# Mutating a minibinder against peptide deformylase

The target is peptide deformylase from Bacteroidota.

Target sequence: MIKLLIGTLTILCSLNCKAQNFTVAEQALIVSGDTSKLLRLIPLAEPEGKKYLRKISLDITCNDPLLPLLKERMYKAVTDSNHKGVGIAAPQVGINRNLIWVKRYDKPSMPFEFFINPKIIWHSKLLRKGFEGDLSFKENWGDVVRSHSILISYTDISGVQHIEMLEDFTAVIFQHETDHLFGILLTDRIAEQQNKKYTPYQSYRNGELLQEESP

Starting binder sequence: MKPVDEMNREEAIDFFLRAYNTFPGVMERYEELKELYKKSKKMKELVEKGEPNLEELKEIIKELQQFRI

Predicted structure:
């Protein structure tokens, strides 16, 4: 008797039963001011800055009708000539939802891409050290150790689920932006890493590849 | 760290070297960044000789700040 394993690879759209629409307060912010313009980046030093930048973000229903507008207004914020950067997370514009833009330095035209409900599901043991800044506290640059490679999952704006590997600077940007979704800032990572010891793995394109030493 | 226009010579050199050591692979790879790469590579040599022009160094730093996350 031959048991046929019906190996139909069904890509089930992962239903997040806890994912919700934007709240009334979030909707009001998303449509505030001139909707054809950027949403303001909230500085960490501002009285409300810690409220948004230190809060844990939640998943969003990918079909929320205001998601395209928020996506566009976040893009305008990160590409604004006065506040140009290579990534942005929704908490930085006062929306505590799992939404990020990342510039893809692993693709020919360096496009910005939008990631809905992004997750890092694997980190390499191979690390890299690099100089990072942040849009919410522009004078605070510092050296941060990140995973060189990560495996990610996310939903795109069309509602399609993805799993992919990111490496190098694109992976750094993604790790930095997803930290914002947990209320974690690059200064927290610097403080966390002060007492860790790293073994140089090799010099690579003027970055420093590292491995964390066992205590 | 202070705004670029307020940096003294030592602060500007420190920022530049840390940024240059992080991004040269990115700068070299893309046509849009080749001029920044050429300027940064030349400035790296001037810094090593102790001869950087501070105003020119600050302008390169402002361009390197485009990699702010």
């Amino acid at each position: 008797m031959i048991k046929l394993l019906i190996g139909t690879l069904t890509i089930l759209c992962s239903l997040n039963c806890k994912a919700q629409n934007f709240t009334v307060a979030e909707q009001a912010l998303i449509v505030s001011g001139d909707t054809s313009k950027l949403l303001r980046l909230i500085p960490l030093a501002e009285p409300e800055g810690k409220k948004y930048l230190r809060k844990i973000s939640l998943d969003i229903t990918c079909n929320d009708p205001l998601l395209p507008l928020l996506k566009e207004r976040m893009y305008k914020a990160v590409t604004d000539s006065n506040h140009k950067g290579v990534g942005i997370a929704a908490p930085q514009v006062g929306i505590n939802r799992n939404l990020i833009w990342v510039k893809r330095y692993d693709k020919p035209s360096m496009p910005f891409e939008f990631f809905i409900n992004p997750k890092i599901i694997w980190h390499s043991k191979l690390l890299r050290k690099g100089f990072e800044g942040d849009l919410s506290f522009k004078e605070n640059w510092g050296d941060v150790v990140r995973s060189h490679s990560i495996l990610i999952s996310y939903t795109d704006i069309s509602g399609v689920q993805h799993i992919e590997m990111l490496e190098d600077f694109t992976a750094v940007i993604f790790q930095h932006e997803t930290d914002h979704l947990f209320g974690i800032l690059l200064t927290d990572r610097i403080a966390e890493q002060q007492n860790k010891k790293y073994t140089p793995y090799q010099s690579y394109r003027n970055g420093e590849l590292l491995q964390e030493e066992s205590p | 760290m202070k705004p670029v226009d307020e940096m003294n010579r030592e602060e500007a050199i420190d920022f530049f070297l840390r940024a240059y050591n992080t991004f040269p692979g990115v700068m070299e790879r893309y046509e849009e960044l080749k001029e920044l790469y050429k300027k940064s590579k030349k400035m790296k040599e001037l810094v090593e000789k102790g001869e950087p022009n501070l105003e020119e160094l600050k302008e390169i730093i402002k361009e390197l700040q485009q990699f702010r996350i």

All structures and outcomes described here are computed predictions, and none has been tested by experiment.

## Round 1: R29H

R29, in the binder's first helix, only grazes target Y105 and D106. With R29H in place, the binder is predicted to bind much more weakly.

H29 finds no lasting contact, and binder Y30 loses its hydrogen bond to the backbone of target K107. The cost may therefore come from disturbing a neighbor.

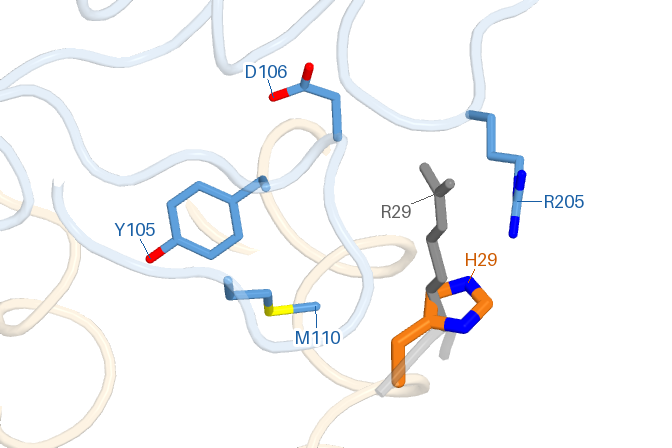
R29H near target Y105, D106 and M110, with the old side chain in gray, the new one in orange and target residues in blue. In every panel, a dashed line is a polar contact in that particular model; only those that persist from model to model count as bonds in the text.

## Round 2: N53D, I60V and I69M

Binder N53 and I60 have no stable contact with the target. The terminal I69 lies against target V86, E132, I173, H176 and E177, with a backbone hydrogen bond to G133. Introducing N53D, I60V and I69M together gives a tighter predicted partner, which becomes the running best.

M69 trades target V86 and E177 for F169 and V172, and adds a backbone hydrogen bond to L135. Flexible, unbranched methionine may fit this largely hydrophobic pocket better. Binder D53 and V60 stay out of contact, but no mutation is tested alone, so the credit belongs to the set.

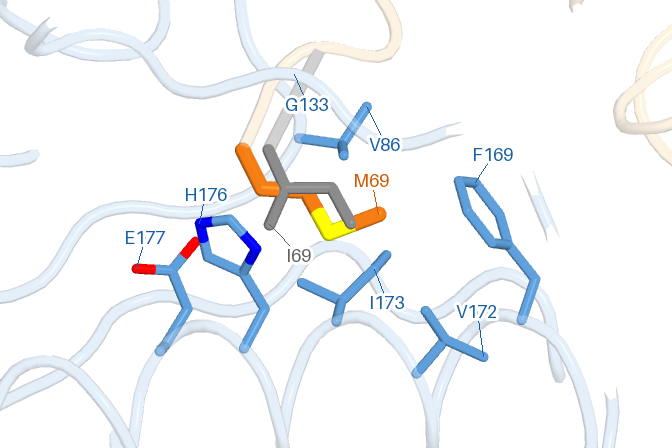
I69M among target V86, G133, F169, V172, I173, H176 and E177.

## Round 3: P24S

P24, in the binder's first helix, rests against target R205. P24S comes out as a large loss for predicted binding.

S24 has no persistent partner. Binder R68 gains a hydrogen bond to the backbone of target K84, but binder M1 and P3 let go of target E139, and binder Y30 leaves target P108. Such scattered changes suggest that, in this sequence, removing the rigid proline alters how the binder sits.

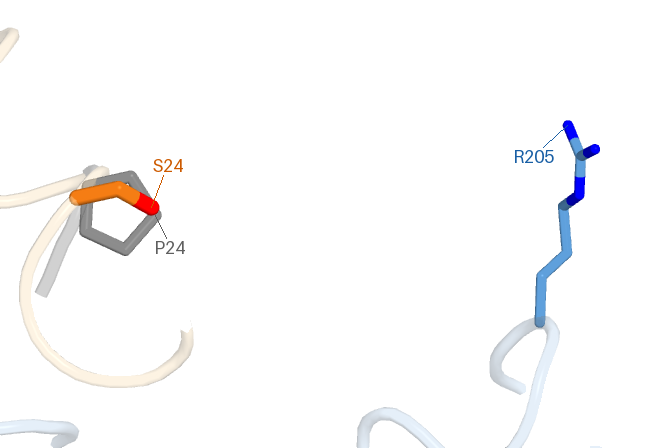
P24S beside target R205.

## Round 4: K2M, P3S and V26L

Binder K2 brushes target E139, and P3 packs against it. Binder V26 contacts target Y105 and F169, and its backbone hydrogen-bonds to N206. For the variant with K2M, P3S and V26L, computed affinity declines sharply.

The binder can no longer be placed reliably, so its contacts cannot be read. The larger leucine may crowd the target's aromatic rings, or the N-terminal mutations may loosen the hold on E139.

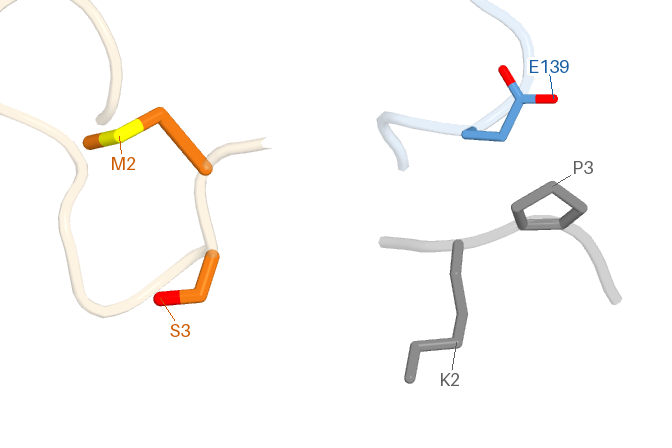
K2M and P3S near target E139, with the variant laid onto the earlier design's pose.

## Round 5: P3A, Y30F and F67W

Binder P3 touches target E139, while F67, in the third helix, meets target Y105 and F169. The binder's loop residue Y30 lies against target Y105, P108 and M110 and hydrogen-bonds to the backbones of Y105 and K107. In modelled binding, combining P3A, Y30F and F67W is a long step backward from the running best.

No trustworthy binding arrangement emerges. Phenylalanine lacks tyrosine's hydroxyl, and tryptophan may be too bulky at position 67, but the effects cannot be separated here.

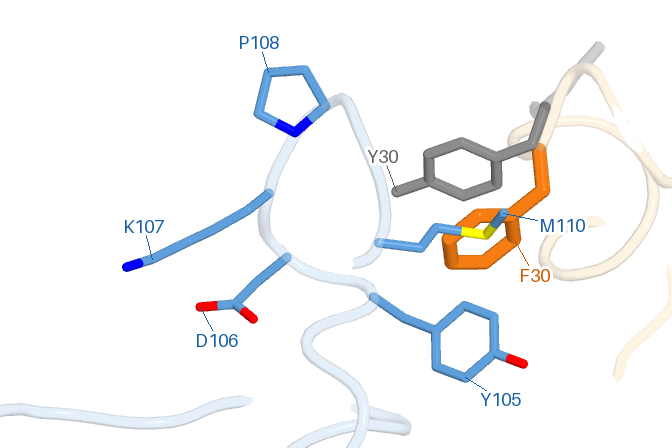
Y30F near target Y105, K107, P108 and M110, with the variant superimposed on the earlier design's pose.

## Round 6: R68H

In the binder's tail, R68 forms a backbone hydrogen bond with target V86 and runs along G133, D134, L135, K138 and W141. With R68H in place, the binder is expected to bind far less well.

H68 keeps these contacts and adds hydrogen bonds to target W141 and the K138 backbone, while binder M1 loses its backbone bond to target E139. The contacts do not readily explain so large a drop. Arginine's charge or reach may matter.

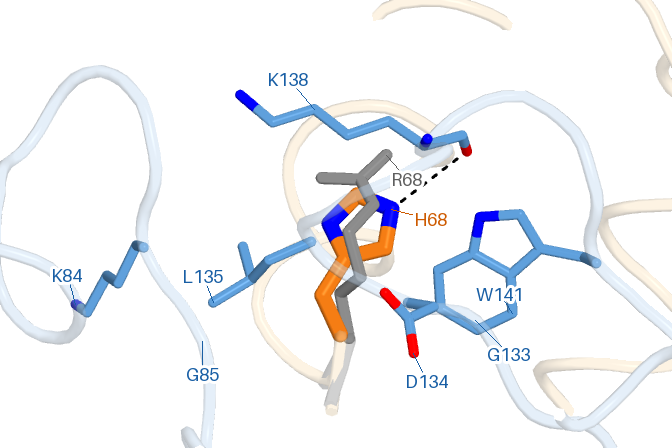
R68H among target G133, D134, L135, K138 and W141.

## Round 7: E28Y

E28, in the binder's first helix, forms a salt bridge with target R205. If E28Y is introduced, the target is predicted to find the binder a looser partner.

Y28 makes no stable contact, and binder Y30 stops packing against target Y105. The likely cost is the salt bridge, which neutral tyrosine cannot form.

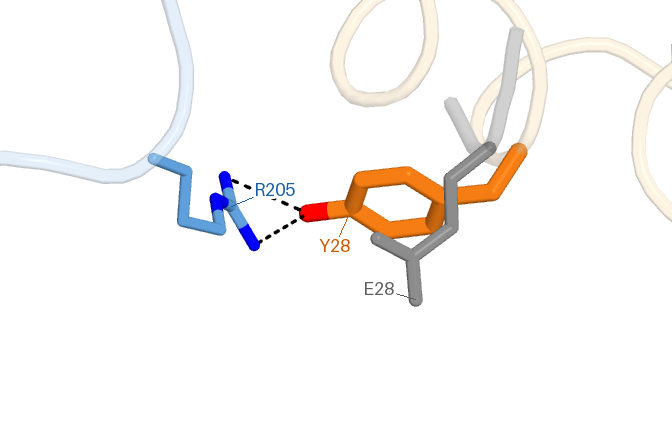
E28Y beside target R205.

## Round 8: Q66Y

Q66, in the binder's third helix, leans on target K84. Q66Y amounts to a loss for predicted binding.

Y66 still touches target K84, so the contacts leave the decline unexplained. A stiff ring may suit this site less well than flexible glutamine.

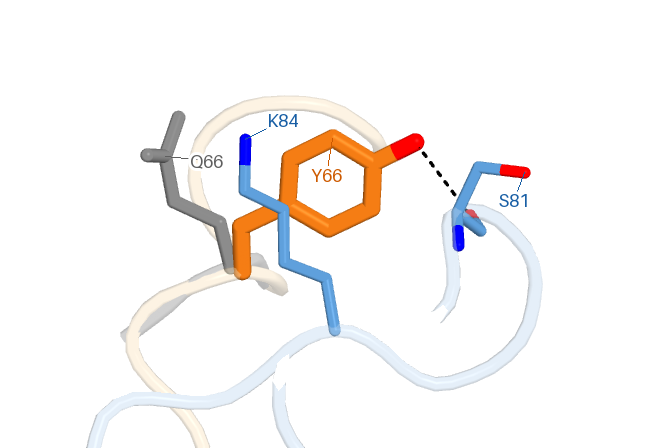
Q66Y near target S81 and K84.

## Round 9: Q66R

Q66R replaces the same binder glutamine, next to target K84, with a positively charged residue. For this variant, computed affinity declines.

R66 keeps the contact but brings its charge close to the lysine's. Repulsion plausibly contributes, although neutral tyrosine also loses here, so added size may count too.

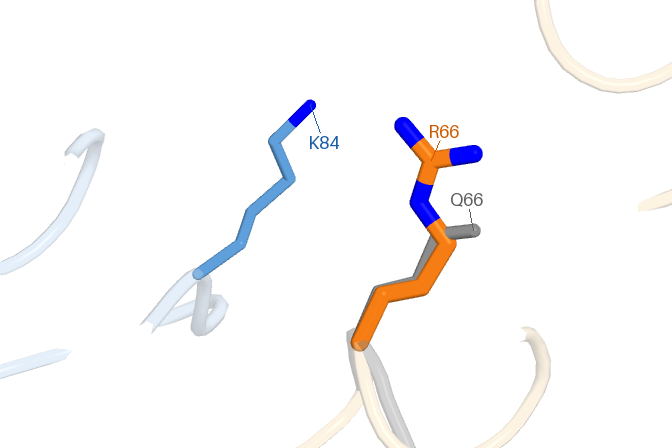
Q66R beside target K84.

## Round 10: F23Y, E28L and Y37W

Binder F23 packs against target F169. Binder E28 pairs with target R205, which Y37, in the binder's second helix, only skims. In predicted binding, the combination of F23Y, E28L and Y37W is a step backward from the running best.

Y23 keeps its packing and adds a hydrogen bond to the backbone of target F131, but L28 and W37 lack lasting contacts. Binder A19 leaves target F131, and binder R68 exchanges packing against target K138 for a hydrogen bond to the K84 backbone. The missing salt bridge is a plausible contributor, as in round 7.

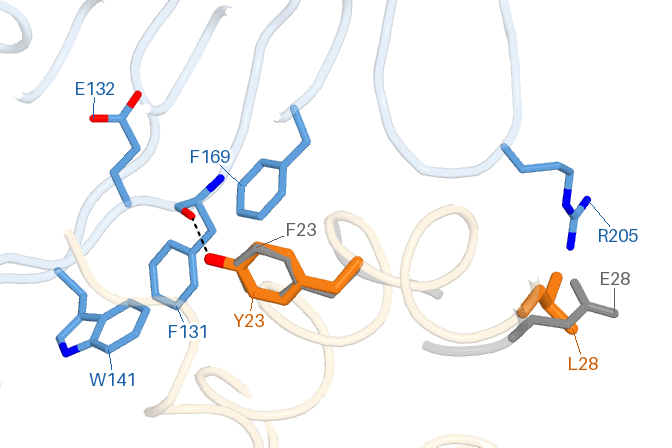
F23Y and E28L with target F131, W141, F169 and R205.

## Round 11: G25L, E28D and M69K

Binder G25 and E28 hold target R205 through a backbone hydrogen bond and a salt bridge, respectively. Binder M69 occupies the pocket lined by target F169, V172 and I173. With G25L, E28D and M69K in place, binding is predicted to be much weaker.

The binder's position becomes uncertain. Burying lysine's charge in a hydrophobic pocket would be costly, though added bulk at position 25 or a shorter acid at 28 could also be responsible.

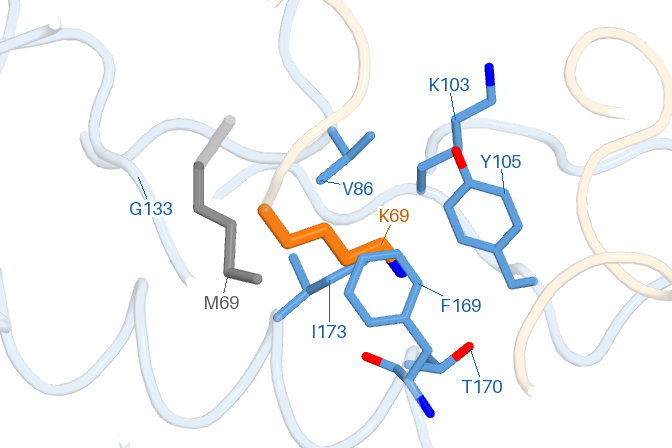
M69K near target V86, F169 and I173, with the variant overlaid on the earlier design's pose.

## Round 12: Y30S

Binder Y30 spreads across target Y105, P108 and M110, hydrogen-bonding to the backbones of Y105 and K107. Introducing Y30S makes the binder a tighter predicted partner, and this variant becomes the running best.

S30 touches only target M110, but other contacts shift. Binder R29 now packs against M110, while binder E32 leaves it for a salt bridge with target K103. Binder M69 gains target V86, and binder F67 loses target Y105. The smaller side chain may let its neighbors settle in ways that outweigh the lost contacts.

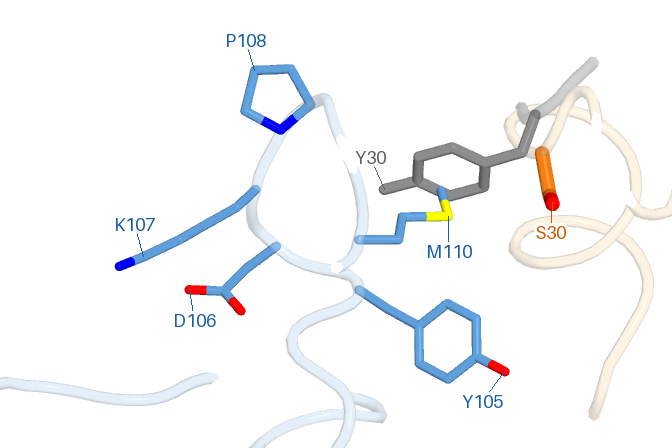
Y30S near target Y105, K107, P108 and M110.

## Round 13: P52L

P52 sits in a binder loop without any sustained target contact. P52L makes essentially no difference to predicted binding and is not carried forward.

L52 also stays off the interface, which probably explains the indifference.

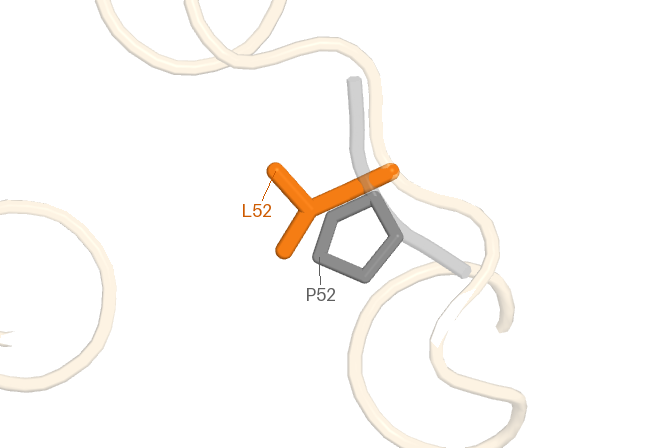
P52L, with no target residue close enough to be drawn.

## Round 14: P24S

In the running best, which now carries S30, binder P24 has no regular contact with the target. For the P24S variant, predicted affinity improves, and it becomes the running best.

S24 only brushes target R205, too little to explain the gain. The same mutation is strongly unfavorable in round 3, and the two backgrounds differ only by Y30S. That change may have reseated the binder so that the proline is no longer useful, showing why a rejected mutation can deserve another test.

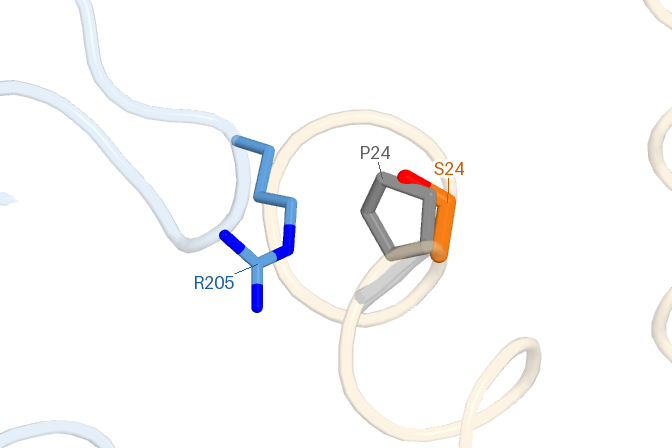
P24S next to target R205.

## Round 15: P3A

Near the binder's N-terminus, P3 rests on target E139. In computed binding, P3A is neither a gain nor a loss relative to the running best, which keeps its proline.

A3 makes only glancing contact with target E139, suggesting that this packing contributes little in the present background.

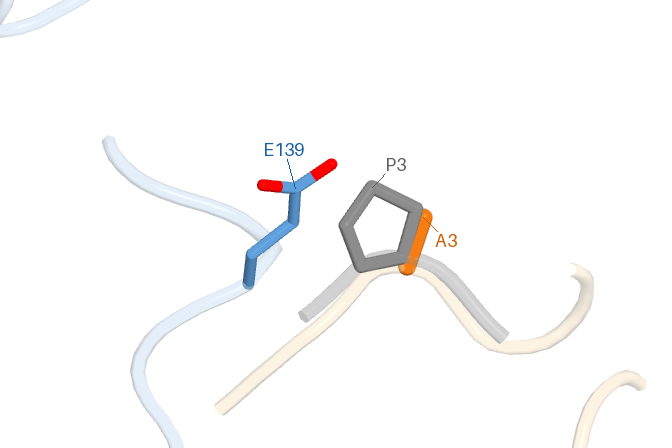
P3A beside target E139.

## The resulting design

The best design carries P24S, Y30S, N53D, I60V and I69M. It is predicted to bind far better than the starting binder, with a confidently modelled interface.

Final binder sequence: MKPVDEMNREEAIDFFLRAYNTFSGVMERSEELKELYKKSKKMKELVEKGEPDLEELKEVIKELQQFRM

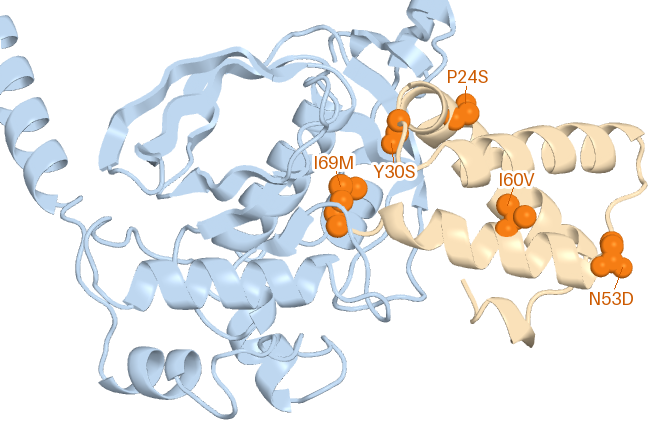
The whole final complex, with the target in pale blue, the binder in pale orange and side chains that differ from the start as orange spheres.

## What this target wants from a binder

The predictions favor a binder tail that makes backbone hydrogen bonds with target V86, G133 and L135. They prefer arginine to histidine at binder position 68, and a hydrophobic residue at 69, where methionine meets target V86, I173 and H176. Binder position 66 does better with glutamine than with tyrosine or arginine beside target K84.

Nonpolar side chains cover the target's aromatic residues: binder M1, F15 and A19 gather around target F131, while binder F23, V26 and F67 surround target F169. Salt bridges join binder R18 to target D143 and binder E32 to target K103, although none of these binder positions is tested alone. The predictions also favor keeping binder E28 and R29, with a small serine at 30 and, once that is present, serine at 24.

They argue against histidine at binder positions 29 or 68, added bulk at 66, and serine at 24 alongside tyrosine at 30. A charge at 69 and larger residues at 25, 26 or 67 are also suspect, but that evidence comes only from combined mutations.